Q: The target is a DUF4377 domain-containing protein from Bacteroides, possibly a single domain of it: MFFLVVAMLLCRGVAYAYSPSANDPISKSGGIEQDIPPPHIPPPPLPSQIFLHVGEISETPYPMIGAMVWECDNPPVGIEQEESYIFGTMIILRIKGVAAGRYQVDMKWYNPLNPGQPPLGRQTIEVIVQPWP

The starting nanobody, numbered sequentially, is: QVQLQESGGGSVQAGGSLKLSCAASGRILSIEEFGWFRQAPGQDREFVATINRYGITDYADSVKGRFTISRDNAKNTGYLQMNSLKPEDTAVYYCAAVIVEEDDPSTLPIYWGQGTQVTVSS

Predicted starting complex, target first:
Amino acid sequence: MFFLVVAMLLCRGVAYAYSPSANDPISKSGGIEQDIPPPHIPPPPLPSQIFLHVGEISETPYPMIGAMVWECDNPPVGIEQEESYIFGTMIILRIKGVAAGRYQVDMKWYNPLNPGQPPLGRQTIEVIVQPWP
Amino acid sequence: QVQLQESGGGSVQAGGSLKLSCAASGRILSIEEFGWFRQAPGQDREFVATINRYGITDYADSVKGRFTISRDNAKNTGYLQMNSLKPEDTAVYYCAAVIVEEDDPSTLPIYWGQGTQVTVSS
């Protein structure tokens, strides 16, 4: 079940042009009703914790799978997502710690070229932002 | 901990050649991507070249045909052969790598070198 995904990860996409507008509410295509689950590739996992000092940007690579991206879903005030970039077959997720604190940040895995489609996956990550000593 | 160490930078006349090296050290299972980026004063960092673990390469249009990226997996080292250098290639060159670590293979951290200066005189 994992085999064709690898070939797609070797292609450079257009993620330099990635323009997430995607804090829009997820379409409630919800709960309907096809018994047959769609075939899909599972989201690449993110680290469960990210450690930062105030003002730093964390960079987390994940493999490019089609047009799919990780994006913060309504992040808390102390957390900002910065513009991502492509590095080879990877997309680099960039998260900035704006204020000291421990944050639970909801991440959504979705297709920004089809924003009406609900996210195909989610992960909550903990972002710990420390003051400078 | 994983570290990247660049070498091979320096000054050269236009038309000359340099070869940059980037040695990765630490507890490494694999290097998924090696890449070179560069930054000239007052400009944003720009992509130069990448090579993945299977040897598939990509280049910025401005360097195609003049620069060649390669890697030696046994040494965990990436290389950038720079030929036909122009004054416009003057920049700090940064090596980067996406690495699977022995201690946490479920994530893909990115590492950066400190940069090496390349200066091309007319």

A: Every structure and binding effect here is computed, and none is measured.

Q: The first step changes binder isoleucine 56 to serine and leucine 108 to threonine. Is this variant predicted to bind better?

A: No, far worse, with no reliable pose. Ile56 in CDR2 has no steady target contact, while Leu108 in CDR3 rests against target Met90. Smaller, polar threonine may weaken that hydrophobic contact, though neither replacement is isolated.

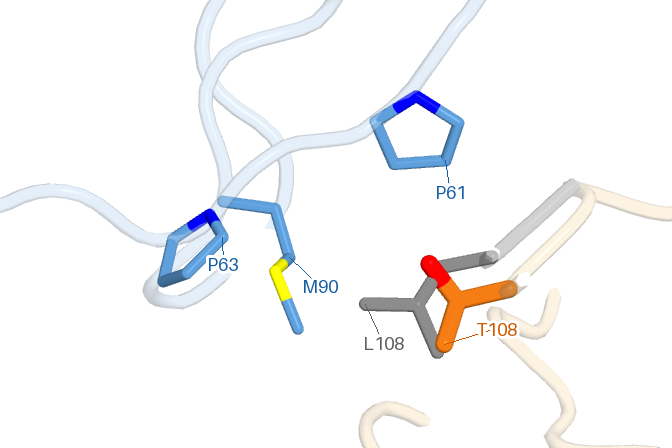
Leucine 108 to threonine near target Pro61, Pro63 and Met90, with the old side chain gray, the new orange and target residues blue. Throughout, dashed lines are the polar contacts of just the one model drawn; a bond that most other predictions lack is treated as absent in the text.

Q: Does changing glutamate 33 to serine and glycine 35 to tyrosine, both in CDR1, make a better binder?

A: No, a much worse one is predicted, without a confident placement. Glu33 lies against target Phe87, Gly88 and Met90 and hydrogen-bonds to Thr89, including its backbone. Serine probably falls short, and tyrosine may crowd target Phe87, which Gly35 only grazes.

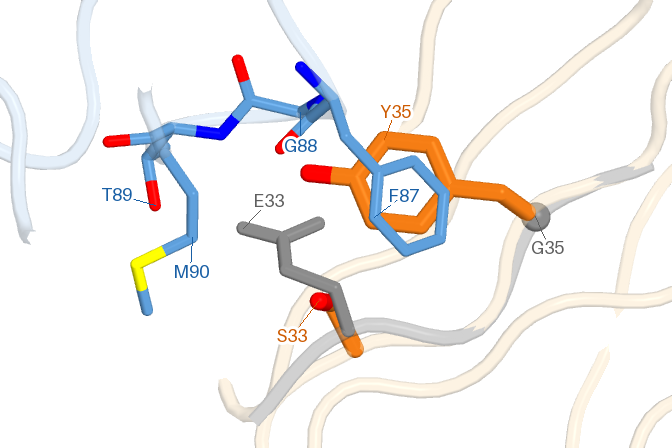
Glutamate 33 to serine and glycine 35 to tyrosine, overlaid on the earlier pose beside target Phe87, Gly88, Thr89 and Met90.

Q: Would valine 98 to isoleucine with isoleucine 110 to methionine give me a better binder?

A: Yes, a better one is predicted, and it becomes the template. In CDR3, Ile98 keeps valine's contacts with target Pro61, Phe87 and Met90. Position 110 retains target Pro61 and Phe87 but trades Glu59 for Ile92. Both replacements plausibly fill this hydrophobic patch better.

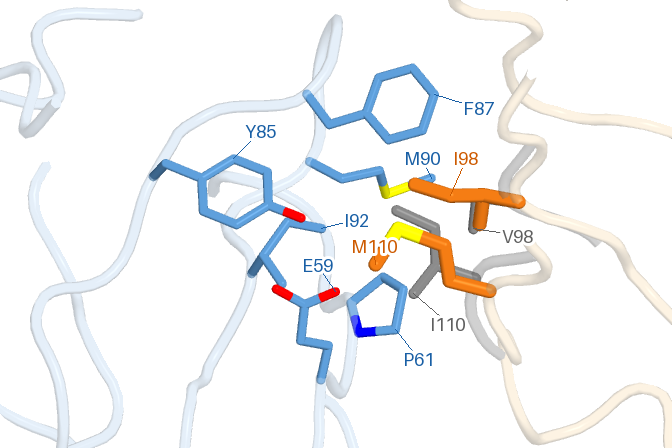
Valine 98 to isoleucine and isoleucine 110 to methionine among target Glu59, Pro61, Tyr85, Phe87, Met90 and Ile92.

Q: Quick check on asparagine 52 to leucine: gain, loss or wash?

A: A large predicted loss, leaving no dependable pose. Asn52 in CDR2 only brushes target Thr89, so contacts explain little. Its polar amide may suit that loop's surroundings better than leucine does.

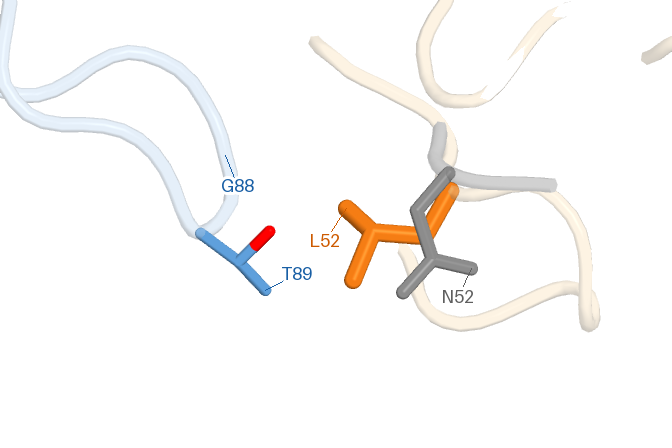
Asparagine 52 to leucine beside target Gly88 and Thr89.

Q: Is binding preserved with asparagine 52 to tyrosine and alanine 96 to threonine?

A: No, predicted binding drops sharply and the placement is uncertain. Tyrosine may be too bulky beside target Thr89. Ala96 in CDR3 sits against target Phe87, where branched threonine might also intrude.

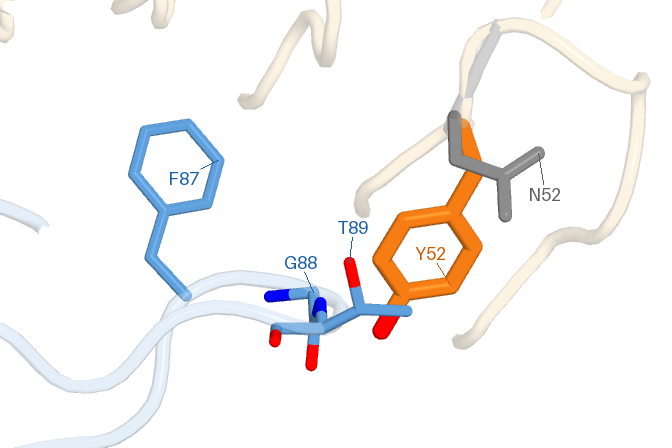
Asparagine 52 to tyrosine, overlaid on the earlier pose near target Phe87, Gly88 and Thr89.

Q: With glutamate 33 to methionine alone, would you call the binder stronger or weaker?

A: Much weaker in the prediction, with no settled pose. Methionine has similar reach but lacks the carboxylate, suggesting that glutamate's hydrogen bonding to target Thr89 matters beyond simply covering Phe87 and Gly88.

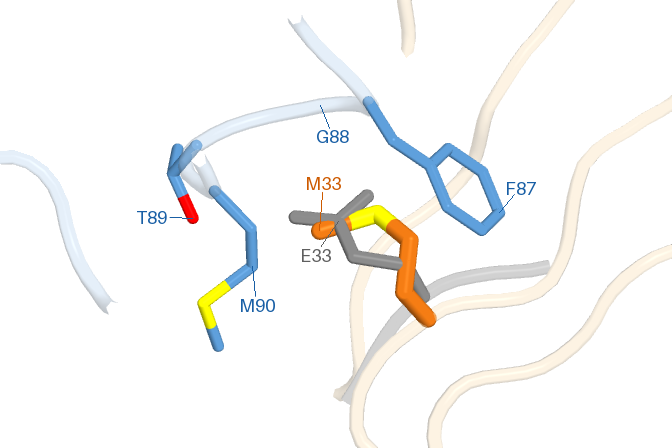
Glutamate 33 to methionine beside target Phe87, Gly88, Thr89 and Met90.

Q: Is glutamate 33 to methionine with isoleucine 98 to valine predicted to beat the template?

A: No, it is predicted far worse and cannot be placed reliably. Valine trims the side chain facing target Pro61, Phe87 and Met90, but Met33 already causes such a drop alone, so this says little about position 98.

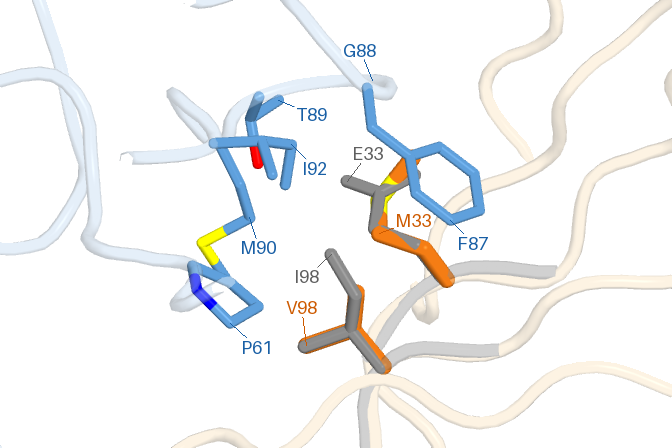
Glutamate 33 to methionine and isoleucine 98 to valine, overlaid on the earlier pose near target Pro61, Phe87, Thr89 and Met90.

Q: Do glutamate 33 to alanine and threonine 50 to serine improve the binder?

A: No, they make it much worse in the model, with no convincing pose. Alanine's methyl cannot hydrogen-bond to target Thr89. Thr50 in CDR2 touches target Phe87 and Gly88, but serine's own effect cannot be separated out.

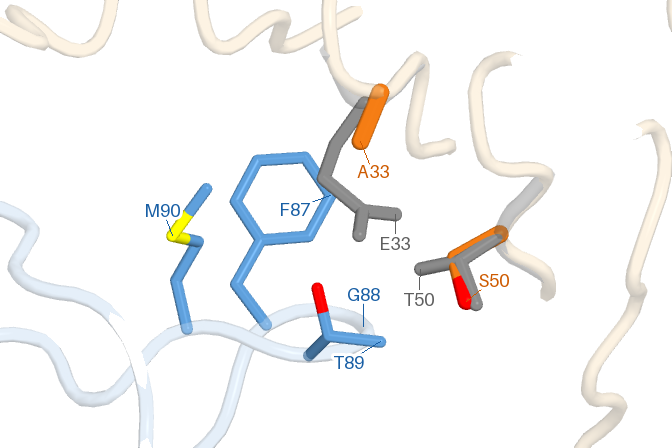
Glutamate 33 to alanine and threonine 50 to serine, overlaid on the earlier pose by target Phe87, Gly88, Thr89 and Met90.

Q: Would ordering glycine 35 to serine with proline 109 to methionine get me a better binder?

A: No, expect a far worse one, lacking a reliable pose. Gly35 grazes target Phe87, and Pro109 in CDR3 grazes target Pro61. Such faint contacts leave the cause unclear, though serine may take up room the ring needs.

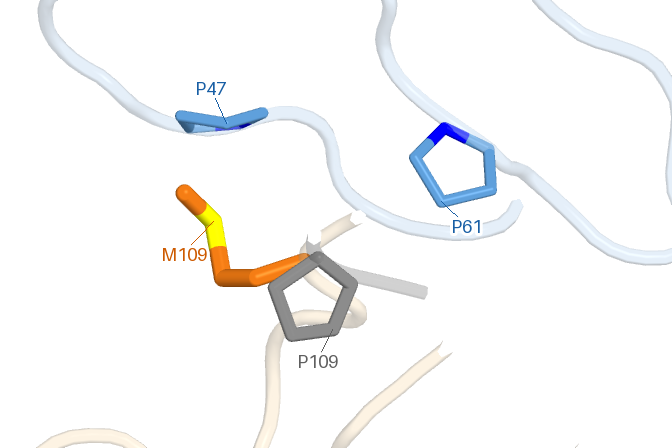
Proline 109 to methionine near target Pro47 and Pro61.

Q: Threonine 50 to alanine: gain, loss or wash?

A: A predicted gain, giving a new template. Ala50 keeps target Phe87 but gives up Gly88, and binder Leu108 loses target Met90. Fewer contacts do not explain the improvement; perhaps removing a hydroxyl beside the aromatic ring helps.

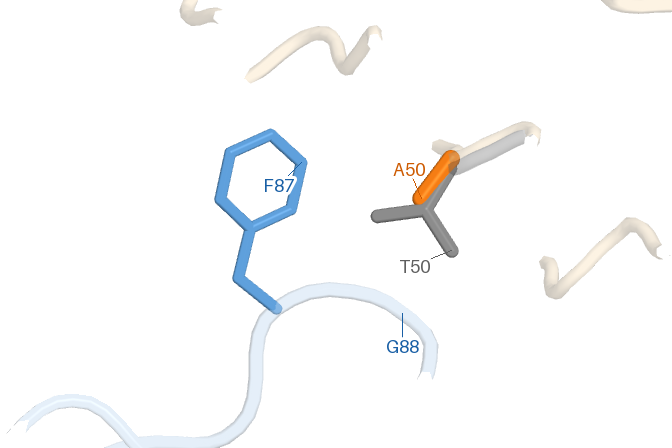
Threonine 50 to alanine by target Phe87 and Gly88, with the old binder overlaid on the new pose.

Q: Is binding preserved with glutamate 33 to tyrosine and alanine 50 to glycine?

A: No, it is greatly reduced in the prediction, and the pose is unresolved. Tyrosine probably cannot reproduce glutamate's hydrogen-bond geometry at target Thr89, while glycine removes the methyl touching target Phe87. Either could contribute.

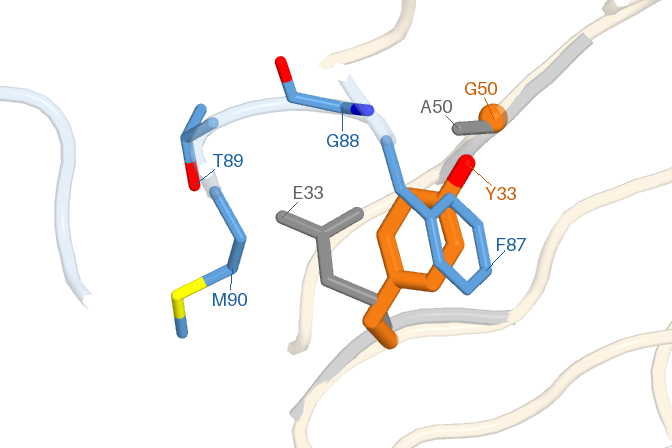
Glutamate 33 to tyrosine and alanine 50 to glycine, overlaid on the earlier pose near target Phe87, Gly88, Thr89 and Met90.

Q: Would methionine 110 to phenylalanine make it stronger or weaker?

A: Far weaker, as modelled, with no trustworthy placement. Met110 fits against target Pro61, Phe87 and Ile92. Phenylalanine is also hydrophobic, so its broad, rigid shape is the likely problem.

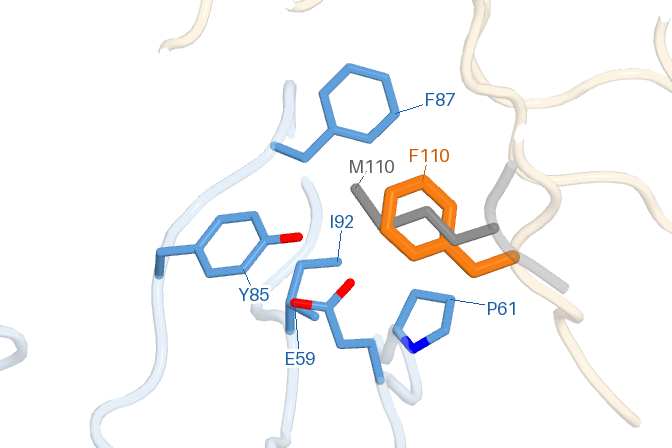
Methionine 110 to phenylalanine among target Glu59, Pro61, Tyr85, Phe87 and Ile92.

Q: Is the variant with phenylalanine 34 to isoleucine and proline 109 to glutamine predicted to be better?

A: Yes, predicted better, and it becomes the template. Position 34 in CDR1 only skims target Phe87 before and after. Gln109 lightly touches target Pro61, where proline has no steady contact in the preceding template. Binder Leu108 gains target Pro61 and Met90, so the effect may be indirect, with neither replacement isolated.

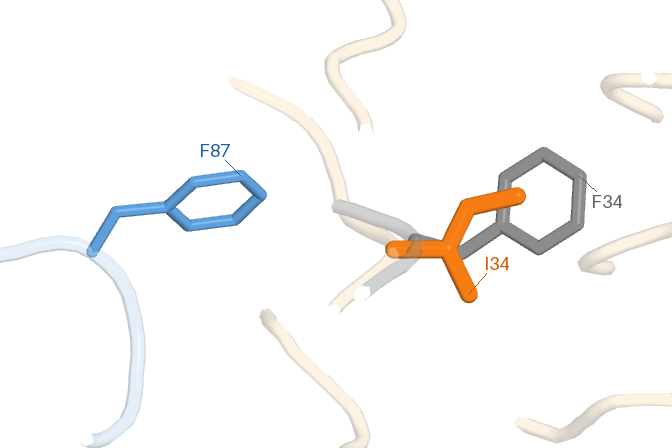
Phenylalanine 34 to isoleucine near target Phe87.

Q: Do alanine 96 to leucine and isoleucine 98 to tryptophan make a better binder?

A: No, the prediction is much worse, without a credible pose. Both original residues already touch target Phe87, and Ile98 also meets Pro61 and Met90. Enlarging both probably overfills the space.

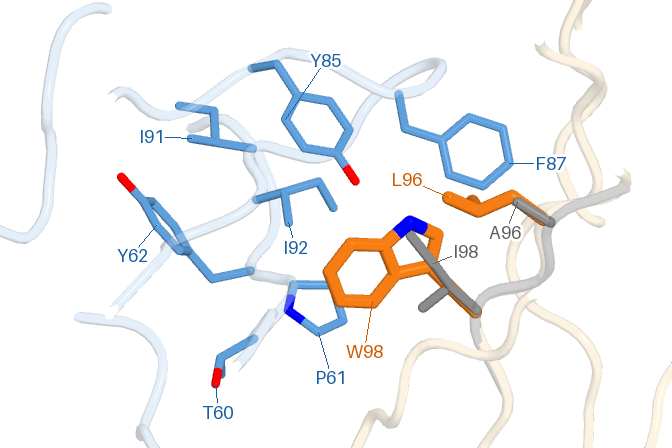
Alanine 96 to leucine and isoleucine 98 to tryptophan, overlaid on the earlier pose near target Pro61, Tyr85, Phe87 and Ile92.

Q: Would alanine 50 to phenylalanine with isoleucine 98 to valine give me a better binder?

A: No, an equivalent one is predicted, so the template stays. Phe50 touches target Phe87 and adds Gly88, while Val98 keeps isoleucine's partners. Binder Thr107 gains target Pro45 and Pro47, but binder Met110 loses target Tyr85. These shifts may cancel, and position 50 evidently can accommodate bulk in this pairing.

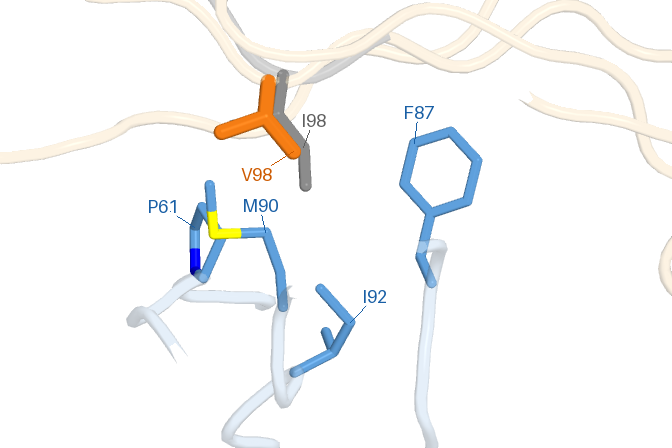
Isoleucine 98 to valine beside target Pro61, Phe87, Met90 and Ile92.

Q: Which design is best overall?

A: The one carrying Ile34, Ala50, Ile98, Gln109 and Met110. It is predicted to bind far better than the start, with moderate confidence in its interface: QVQLQESGGGSVQAGGSLKLSCAASGRILSIEEIGWFRQAPGQDREFVAAINRYGITDYADSVKGRFTISRDNAKNTGYLQMNSLKPEDTAVYYCAAIIVEEDDPSTLQMYWGQGTQVTVSS

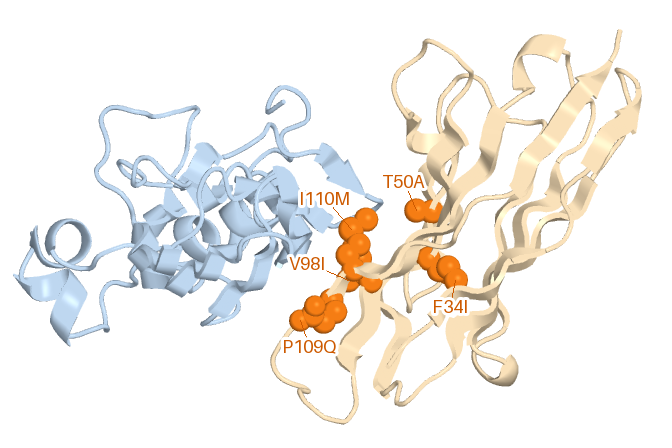
The final complex, with the target pale blue, the binder pale orange and changed side chains as orange spheres.

Q: What does this target want from a binder?

A: The predictions favor a hydrophobic enclosure for target Phe87, formed by binder Phe37, Phe47, Ala50, Ala96, Ile98 and Met110. Binder Leu108 and Ile98 cover target Pro61 and Met90, while flexible Met110 extends to target Tyr85 and Ile92. Hydrogen bonds link binder Glu33 to target Thr89 and binder Trp112 to target Glu59, although Trp112 is never varied.

On the binder, they favor keeping Glu33 and Asn52, alanine over threonine at 50, a medium aliphatic residue at 98, and Ile34 together with Gln109. They disfavor methionine at 33, leucine at 52 and phenylalanine at 110. Enlarging Gly35 or Ala96, or putting tryptophan at 98, also looks risky, though that evidence comes only from paired replacements.